Side-chain preferences of a minibinder against an archaeal PhoU domain protein

The target is a PhoU domain-containing protein from a Thermoprotei archaeon, and the sequence used may be just one domain of it. Its site is a mostly helical surface where hydrophobic side chains lie among charged ones. The binder is a helical protein of 87 residues.

Target sequence: MVLLSVLGIDFRRWARGLASLLYEFSKACEGVSGNSGVEGVEELIQVLRVDCLRCAEVLRVFLHVDYTDDYRLYVDSIGEGLVRSAVGALDKLSRLRVGGEEFRDALLDLKSFTKQVEVVVELFSKILDPPASPALRSIAALFRFHQELIDELLKGGSPLKSELKV

Starting binder: MTIREKFERKVREFREFLRENFGDNPDYENIEEAYEKVLAPDDSDFFRLFKRIAREDGESFISVHDEYADLLTEFWIDLLRELEARR

Predicted complex (target, then binder):
Amino acid sequence: MVLLSVLGIDFRRWARGLASLLYEFSKACEGVSGNSGVEGVEELIQVLRVDCLRCAEVLRVFLHVDYTDDYRLYVDSIGEGLVRSAVGALDKLSRLRVGGEEFRDALLDLKSFTKQVEVVVELFSKILDPPASPALRSIAALFRFHQELIDELLKGGSPLKSELKV
Amino acid sequence: MTIREKFERKVREFREFLRENFGDNPDYENIEEAYEKVLAPDDSDFFRLFKRIAREDGESFISVHDEYADLLTEFWIDLLRELEARR
């Protein structure tokens, strides 16, 4: 808190941007739901949708911020390049019917997105007092789950195929 | 035992820990300690955690994830409301 303020960083505006980004990304996930023909992708999209929405809710509630229509504010919360590549990845995953290099690249773009969200939420958890700190830290861990799920898809496995029958 | 039942048991243990160690008016740092010691999962790798619980309960691990995320979010929001009501 104090250190970021000294550096001229307005973390509340940053958090507002991130919350807005996650809310909009959850809507993007909903918009492509049910379109994928590749096994495991629909499950990934739904996990991303839910966790982005929940993280946005926690940020709003704990930091007393509202969503913004300021496009620059929310894409800059994790970087416009990552946002654009993640949205592009959702589109690609919804259109692709087979695995391959384009499919793999889309998964890697989503992984980079989820990693950066984890990093930024973890940073917020380190500068905020309890109960916000542990709340955000526990939510950030869900984005690590996304990265592991993506890694399983990249191996050609479907996490759902082996979940219950081992 | 379902993920809901496991989580609700941990919440009861969390509240007992707070009362026994910090009394009726825990401060925010007491709450963080109680969370980390009692309610936080022993394994911070949620992929392994959700797969294990799903195997034990005969559920998909995506279903376990969705319910856990809801329970966790609800827990923190409810706790924040309680603390703000005391102020």

Initially, binder helix 2 lies along target Pro130, Pro134 and Arg137, and helix 3 covers Leu142 and Phe145. Helix 4 runs from target Val47 past Asp51 and Arg54 to Phe62. All structures here are predicted, and every binding outcome is computed from them rather than measured. Each step edits the best design so far, the incumbent, and is compared with it.

Step 1 makes W76L in helix 4, and predicted affinity falls sharply. Binder Trp76 rests against target Phe62, Pro134 and Ala135 and hydrogen-bonds to Ser138, whereas the variant cannot be placed reliably. Leucine has neither the broad ring nor the hydrogen-bond donor, so both shape and polarity may matter.

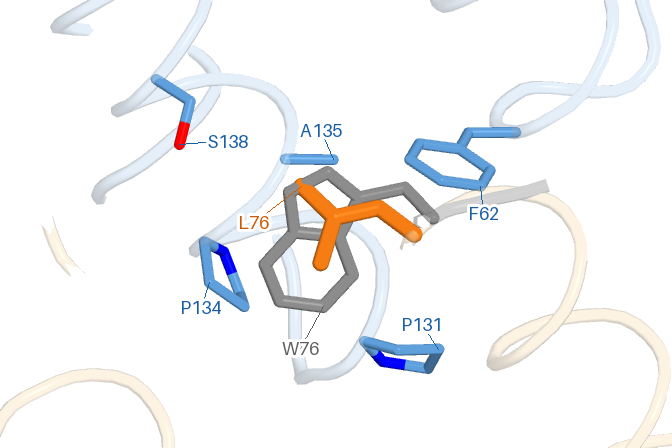
W76L beside target Phe62, Pro134, Ala135 and Ser138, with the old side chain gray, the new one orange and target residues blue. In every panel, a dashed line is a polar contact in that particular model; the discussion ignores those that don't recur across predictions.

Step 2 combines E32V, F46I and E84P, and ranks far lower. In the incumbent, Glu32 forms a salt bridge with target Arg137, Phe46 covers Ala141, Leu142 and Phe145, and Glu84 hydrogen-bonds to His64. No dependable binding mode emerges. Lost charge, a lost ring or proline in helix 4 could each be responsible.

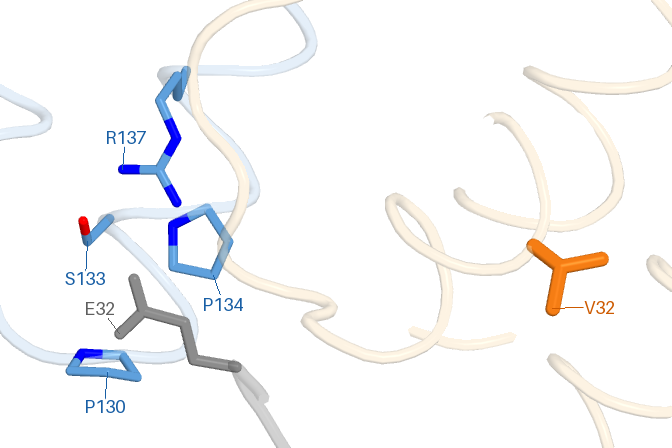
E32V, laid onto the earlier design's pose, near target Pro130, Ser133, Pro134 and Arg137.

Step 3, E29D with Y35L in helix 2, is strongly disfavored by the calculation. Binder Glu29 only grazes target Pro130, while Tyr35 lies against Pro134. The variant's placement is uncertain. Aromatic rings pack well on proline, making Tyr35 the likelier loss, though neither edit is isolated.

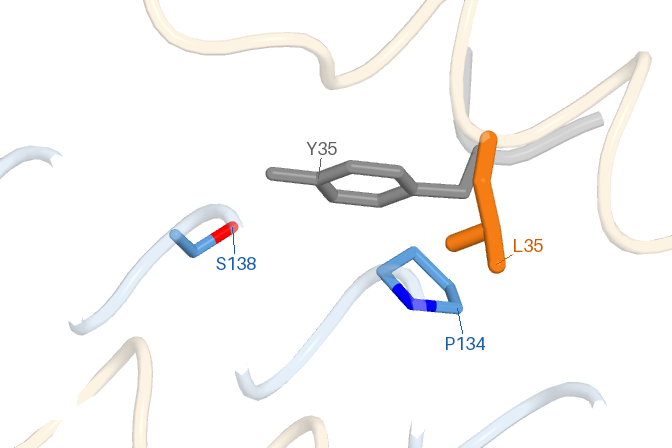
Y35L beside target Pro134 and Ser138.

Step 4 introduces Y35R, S44P and L72F, and ranks much lower. The original binder residues meet target Pro134, Arg144 (faintly) and Ser138, respectively, and the new contacts cannot be assigned with confidence. Arginine near target Arg137, a helical proline and extra bulk against Ser138 are all plausible costs.

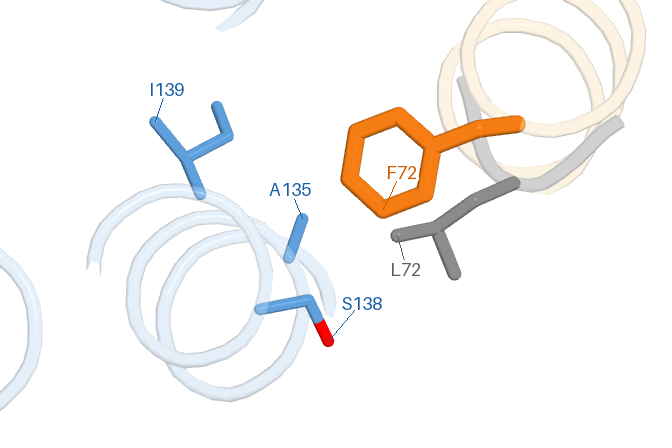
L72F beside target Ala135, Ser138 and Ile139.

With F47W and G58I in step 5, predicted affinity drops steeply. Binder Phe47 fits against target Phe145, Glu148, Leu149 and Glu152, while Gly58 sits in a loop without lasting target contact. No reliable complex results. Tryptophan may be too large, or the loop may need glycine's flexibility.

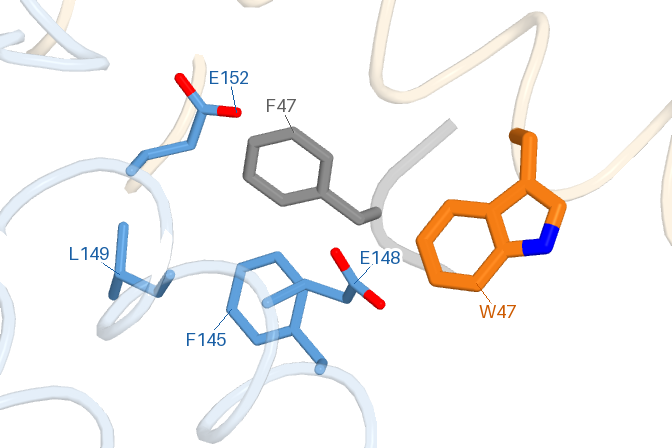
F47W, laid onto the earlier design's pose, near target Phe145, Glu148, Leu149 and Glu152.

Step 6 pairs E32D with W76L and ranks far below the incumbent. Its position on the target is unresolved. Aspartate keeps the charge that faced target Arg137, with shorter reach, but removing binder Trp76 had a similar effect alone, so little is learned about position 32.

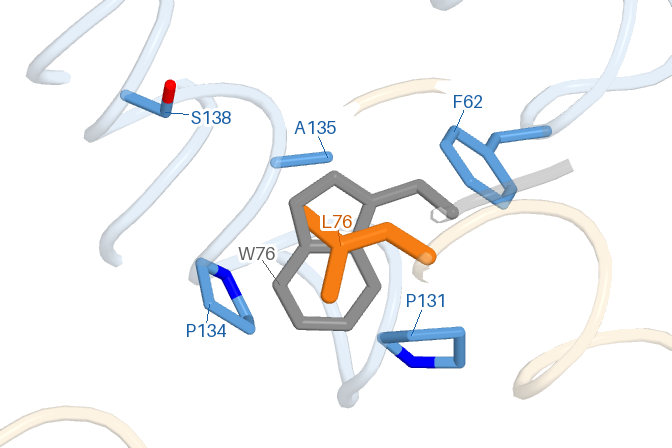
W76L beside target Phe62, Pro131, Pro134, Ala135 and Ser138.

Step 7 makes D66W in helix 4, which the calculation heavily disfavors. Binder Asp66 scarcely reaches target Val50, whereas tryptophan packs against both Val50 and Gln46. Elsewhere, binder Phe46 leaves Leu142, and Phe61 loses Pro159 and its backbone hydrogen bond to Glu163. The bulky ring may gain local contact by unseating the binder.

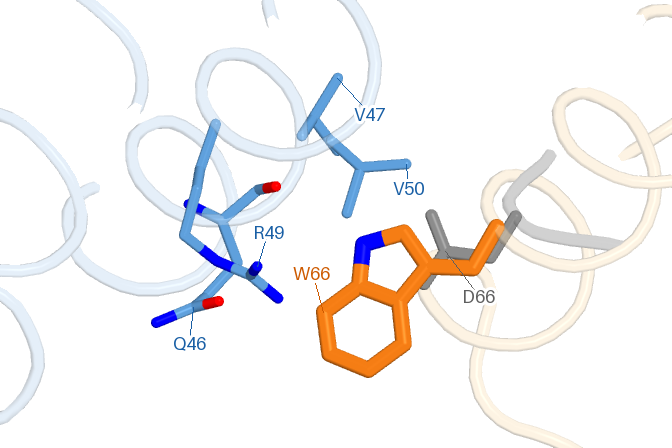
D66W beside target Gln46, Val47, Arg49 and Val50.

In step 8, Y35Q and L80Y rank lower. Binder Gln35 stays on target Pro134 and adds a hydrogen bond to Arg137. Tyr80 keeps Phe62, trades Val61 for His64 and Pro131, and hydrogen-bonds to His64. However, binder Glu84 loses its own bond to His64, and Phe47 leaves Glu148. The new polar contacts apparently do not repay what is displaced.

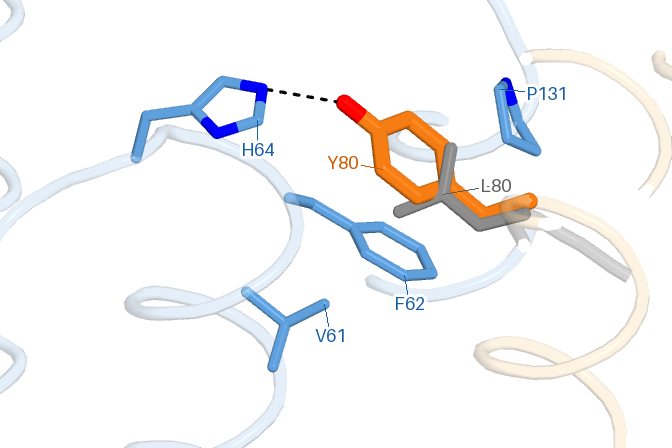
L80Y beside target Val61, Phe62, His64 and Pro131.

Step 9 makes H65N and W76F, and predicted affinity falls a long way. Binder His65 touches target Val47 and Phe145 and hydrogen-bonds to Asp51, but the variant has no trustworthy placement. Asparagine is shorter, and phenylalanine cannot donate Trp76's bond to Ser138, so either edit could contribute. The starting design remains the incumbent.

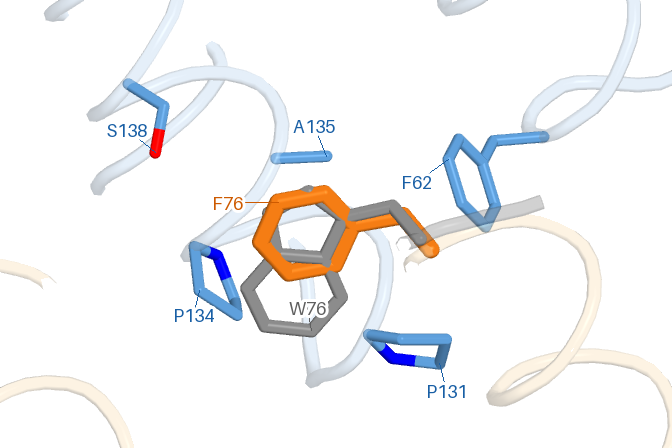
W76F beside target Phe62, Pro131, Pro134, Ala135 and Ser138.

Step 10 brings D43A, H65K and D66N, and predicted affinity rises. Binder Lys65 keeps target Val47 and Phe145 while turning the hydrogen bond to Asp51 into a salt bridge. Asn66 settles on Val50, and Ala43 brushes Arg144, where Asp43 had no steady partner. Binder Tyr35 gains Ser138, although Phe61 loses Pro159 and Glu163, so those losses alone hardly explain step 7. Removing negative charge near Asp51 and adding a cation may help, but credit is shared. All three edits carry forward.

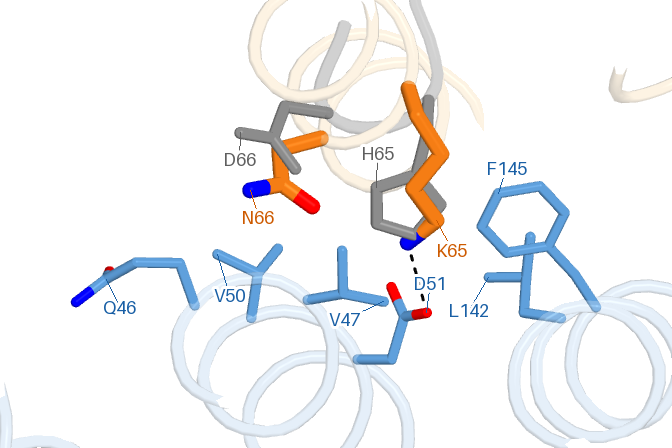
H65K and D66N beside target Gln46, Val47, Val50, Asp51, Leu142 and Phe145.

Step 11, F50I with K65R, is disfavored by the calculation. Binder Phe50 had only light contact with target Phe145, and isoleucine has no steady contact. Arg65 retains Asp51 and Phe145 but leaves Val47 for Leu142, bonding to its backbone. Binder Tyr35, Phe46 and Tyr68 lose Ser138, Phe145 and Leu142, respectively. Keeping the salt bridge is not enough, perhaps because neighboring packing suffers.

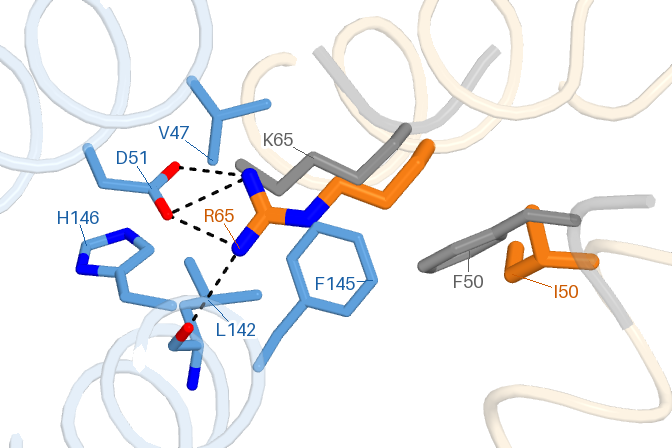
K65R and F50I beside target Val47, Asp51, Leu142, Phe145 and His146.

Step 12 makes Y28P in helix 2, which ranks higher. Binder Tyr28 covered target Pro130 and Pro131, while proline keeps only Pro130. Binder Lys65 packs closer to Asp51, but Tyr35, Ile62 and Asn66 lose Ser138, Glu43 and Val50. Like charges also approach, binder Asp45 nearing target Glu148 and Lys65 nearing Arg54. These contacts do not explain the gain, which may come from a stiffer backbone. Pro28 joins the incumbent.

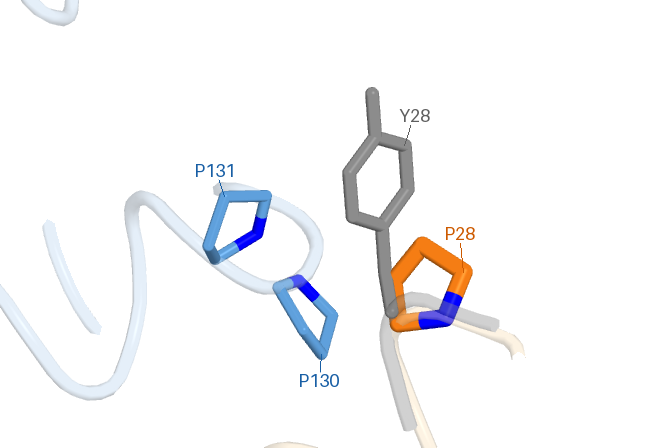
Y28P beside target Pro130 and Pro131.

Step 13 applies E36A and F47L, and ranks much lower. Alanine gives up the salt bridge to target Arg137, and leucine keeps Phe145 but no longer reaches Glu148 or Glu152. Binder Leu79 gains Pro131, while Ala69 loses Leu142 and Trp76 loses its bond to Ser138. Both shortened side chains shed contacts, and their effects cannot be separated.

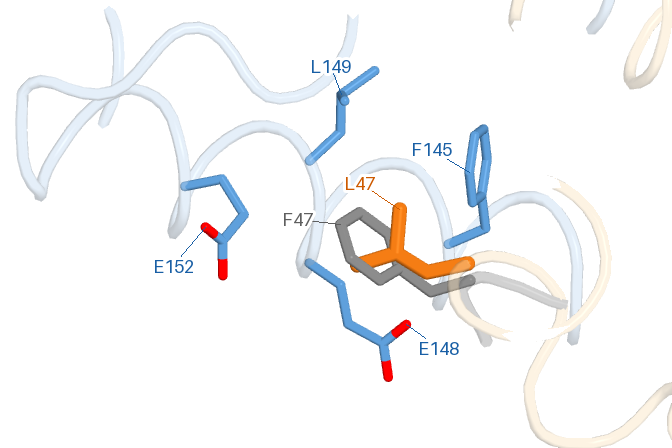
F47L beside target Phe145, Glu148, Leu149 and Glu152.

Step 14, F46Y with F61L, is favored by the calculation. Binder Tyr46 preserves the packing on target Ala141, Leu142 and Phe145 and adds a hydrogen bond to the Ser138 backbone. Leu61 reaches Pro159 and Leu160 as well as Phe145, the only partner Phe61 had kept, and binder Tyr35 regains Ser138. Either the added hydroxyl or the more pliable leucine could account for the gain. Both edits are retained.

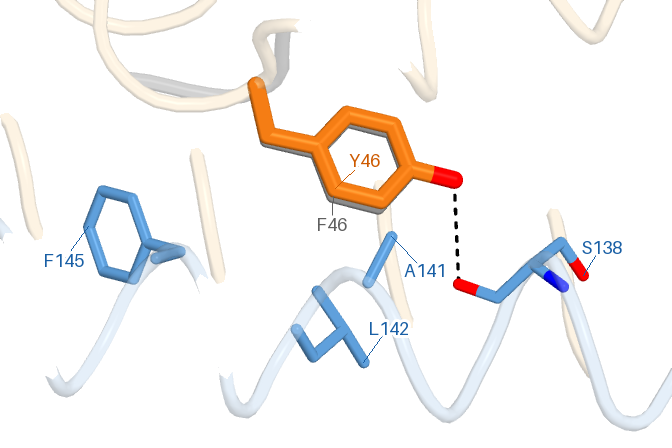
F46Y beside target Ser138, Ala141, Leu142 and Phe145.

In step 15, P28L, L72Y and L83V make predicted affinity fall sharply. Binder Leu28 adds target Asp129 to Pro130, Tyr72 skims Ser138 as leucine did, and Val83 stays on Pro131, which Leu79 now also touches. However, binder Tyr35 and Tyr46 lose their hold on Ser138. Crowding there or loss of proline's rigidity may be responsible, though the edited residues' own contacts explain little.

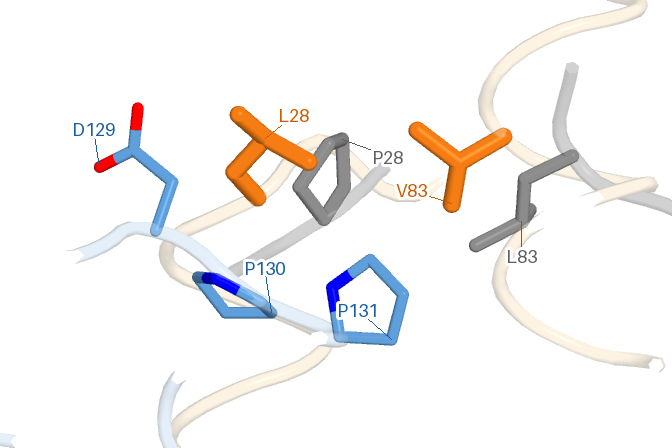
P28L and L83V beside target Asp129, Pro130 and Pro131.

The best design is that of step 14, carrying Y28P, D43A, F46Y, F61L, H65K and D66N. It ranks far above the start, with a confidently predicted interface.

Final binder: MTIREKFERKVREFREFLRENFGDNPDPENIEEAYEKVLAPDASDYFRLFKRIAREDGESLISVKNEYADLLTEFWIDLLRELEARR

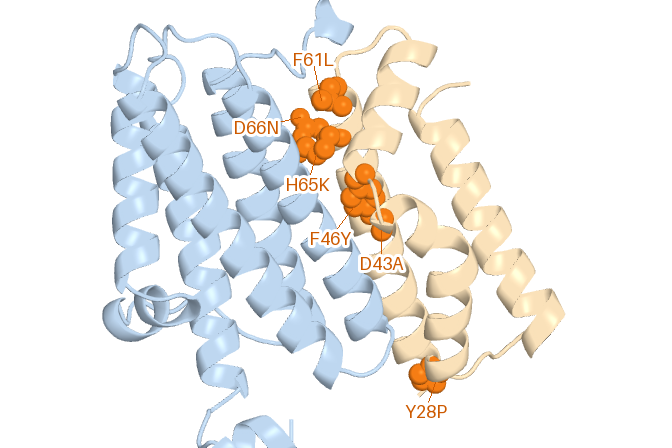
The whole final complex, with the target pale blue, the binder pale orange and side chains that differ from the start as orange spheres.

The predictions favor a binder with tryptophan at position 76, packed among target Phe62, Pro134 and Ala135 and bonded to Ser138, and proline at 28 against Pro130. These preferences rest on single edits. Grouped edits suggest surrounding target Phe145 with binder Tyr46, Phe47, Phe50 and Leu61, and keeping Tyr35 on Pro134. They also support lysine at 65 opposite target Asp51, with small neutral residues at 43 and 66. Binder Glu32 and Glu36 pair with target Arg137, and Asp70, never edited, pairs with Arg54.

The calculation argues against leucine at 76 and tryptophan at 66 and, less directly, against rings at 72 or 80, arginine at 65, or replacing Tyr35 and Phe47. Added contacts tend to be favored when the packing around target Ser138 and Phe145 survives them.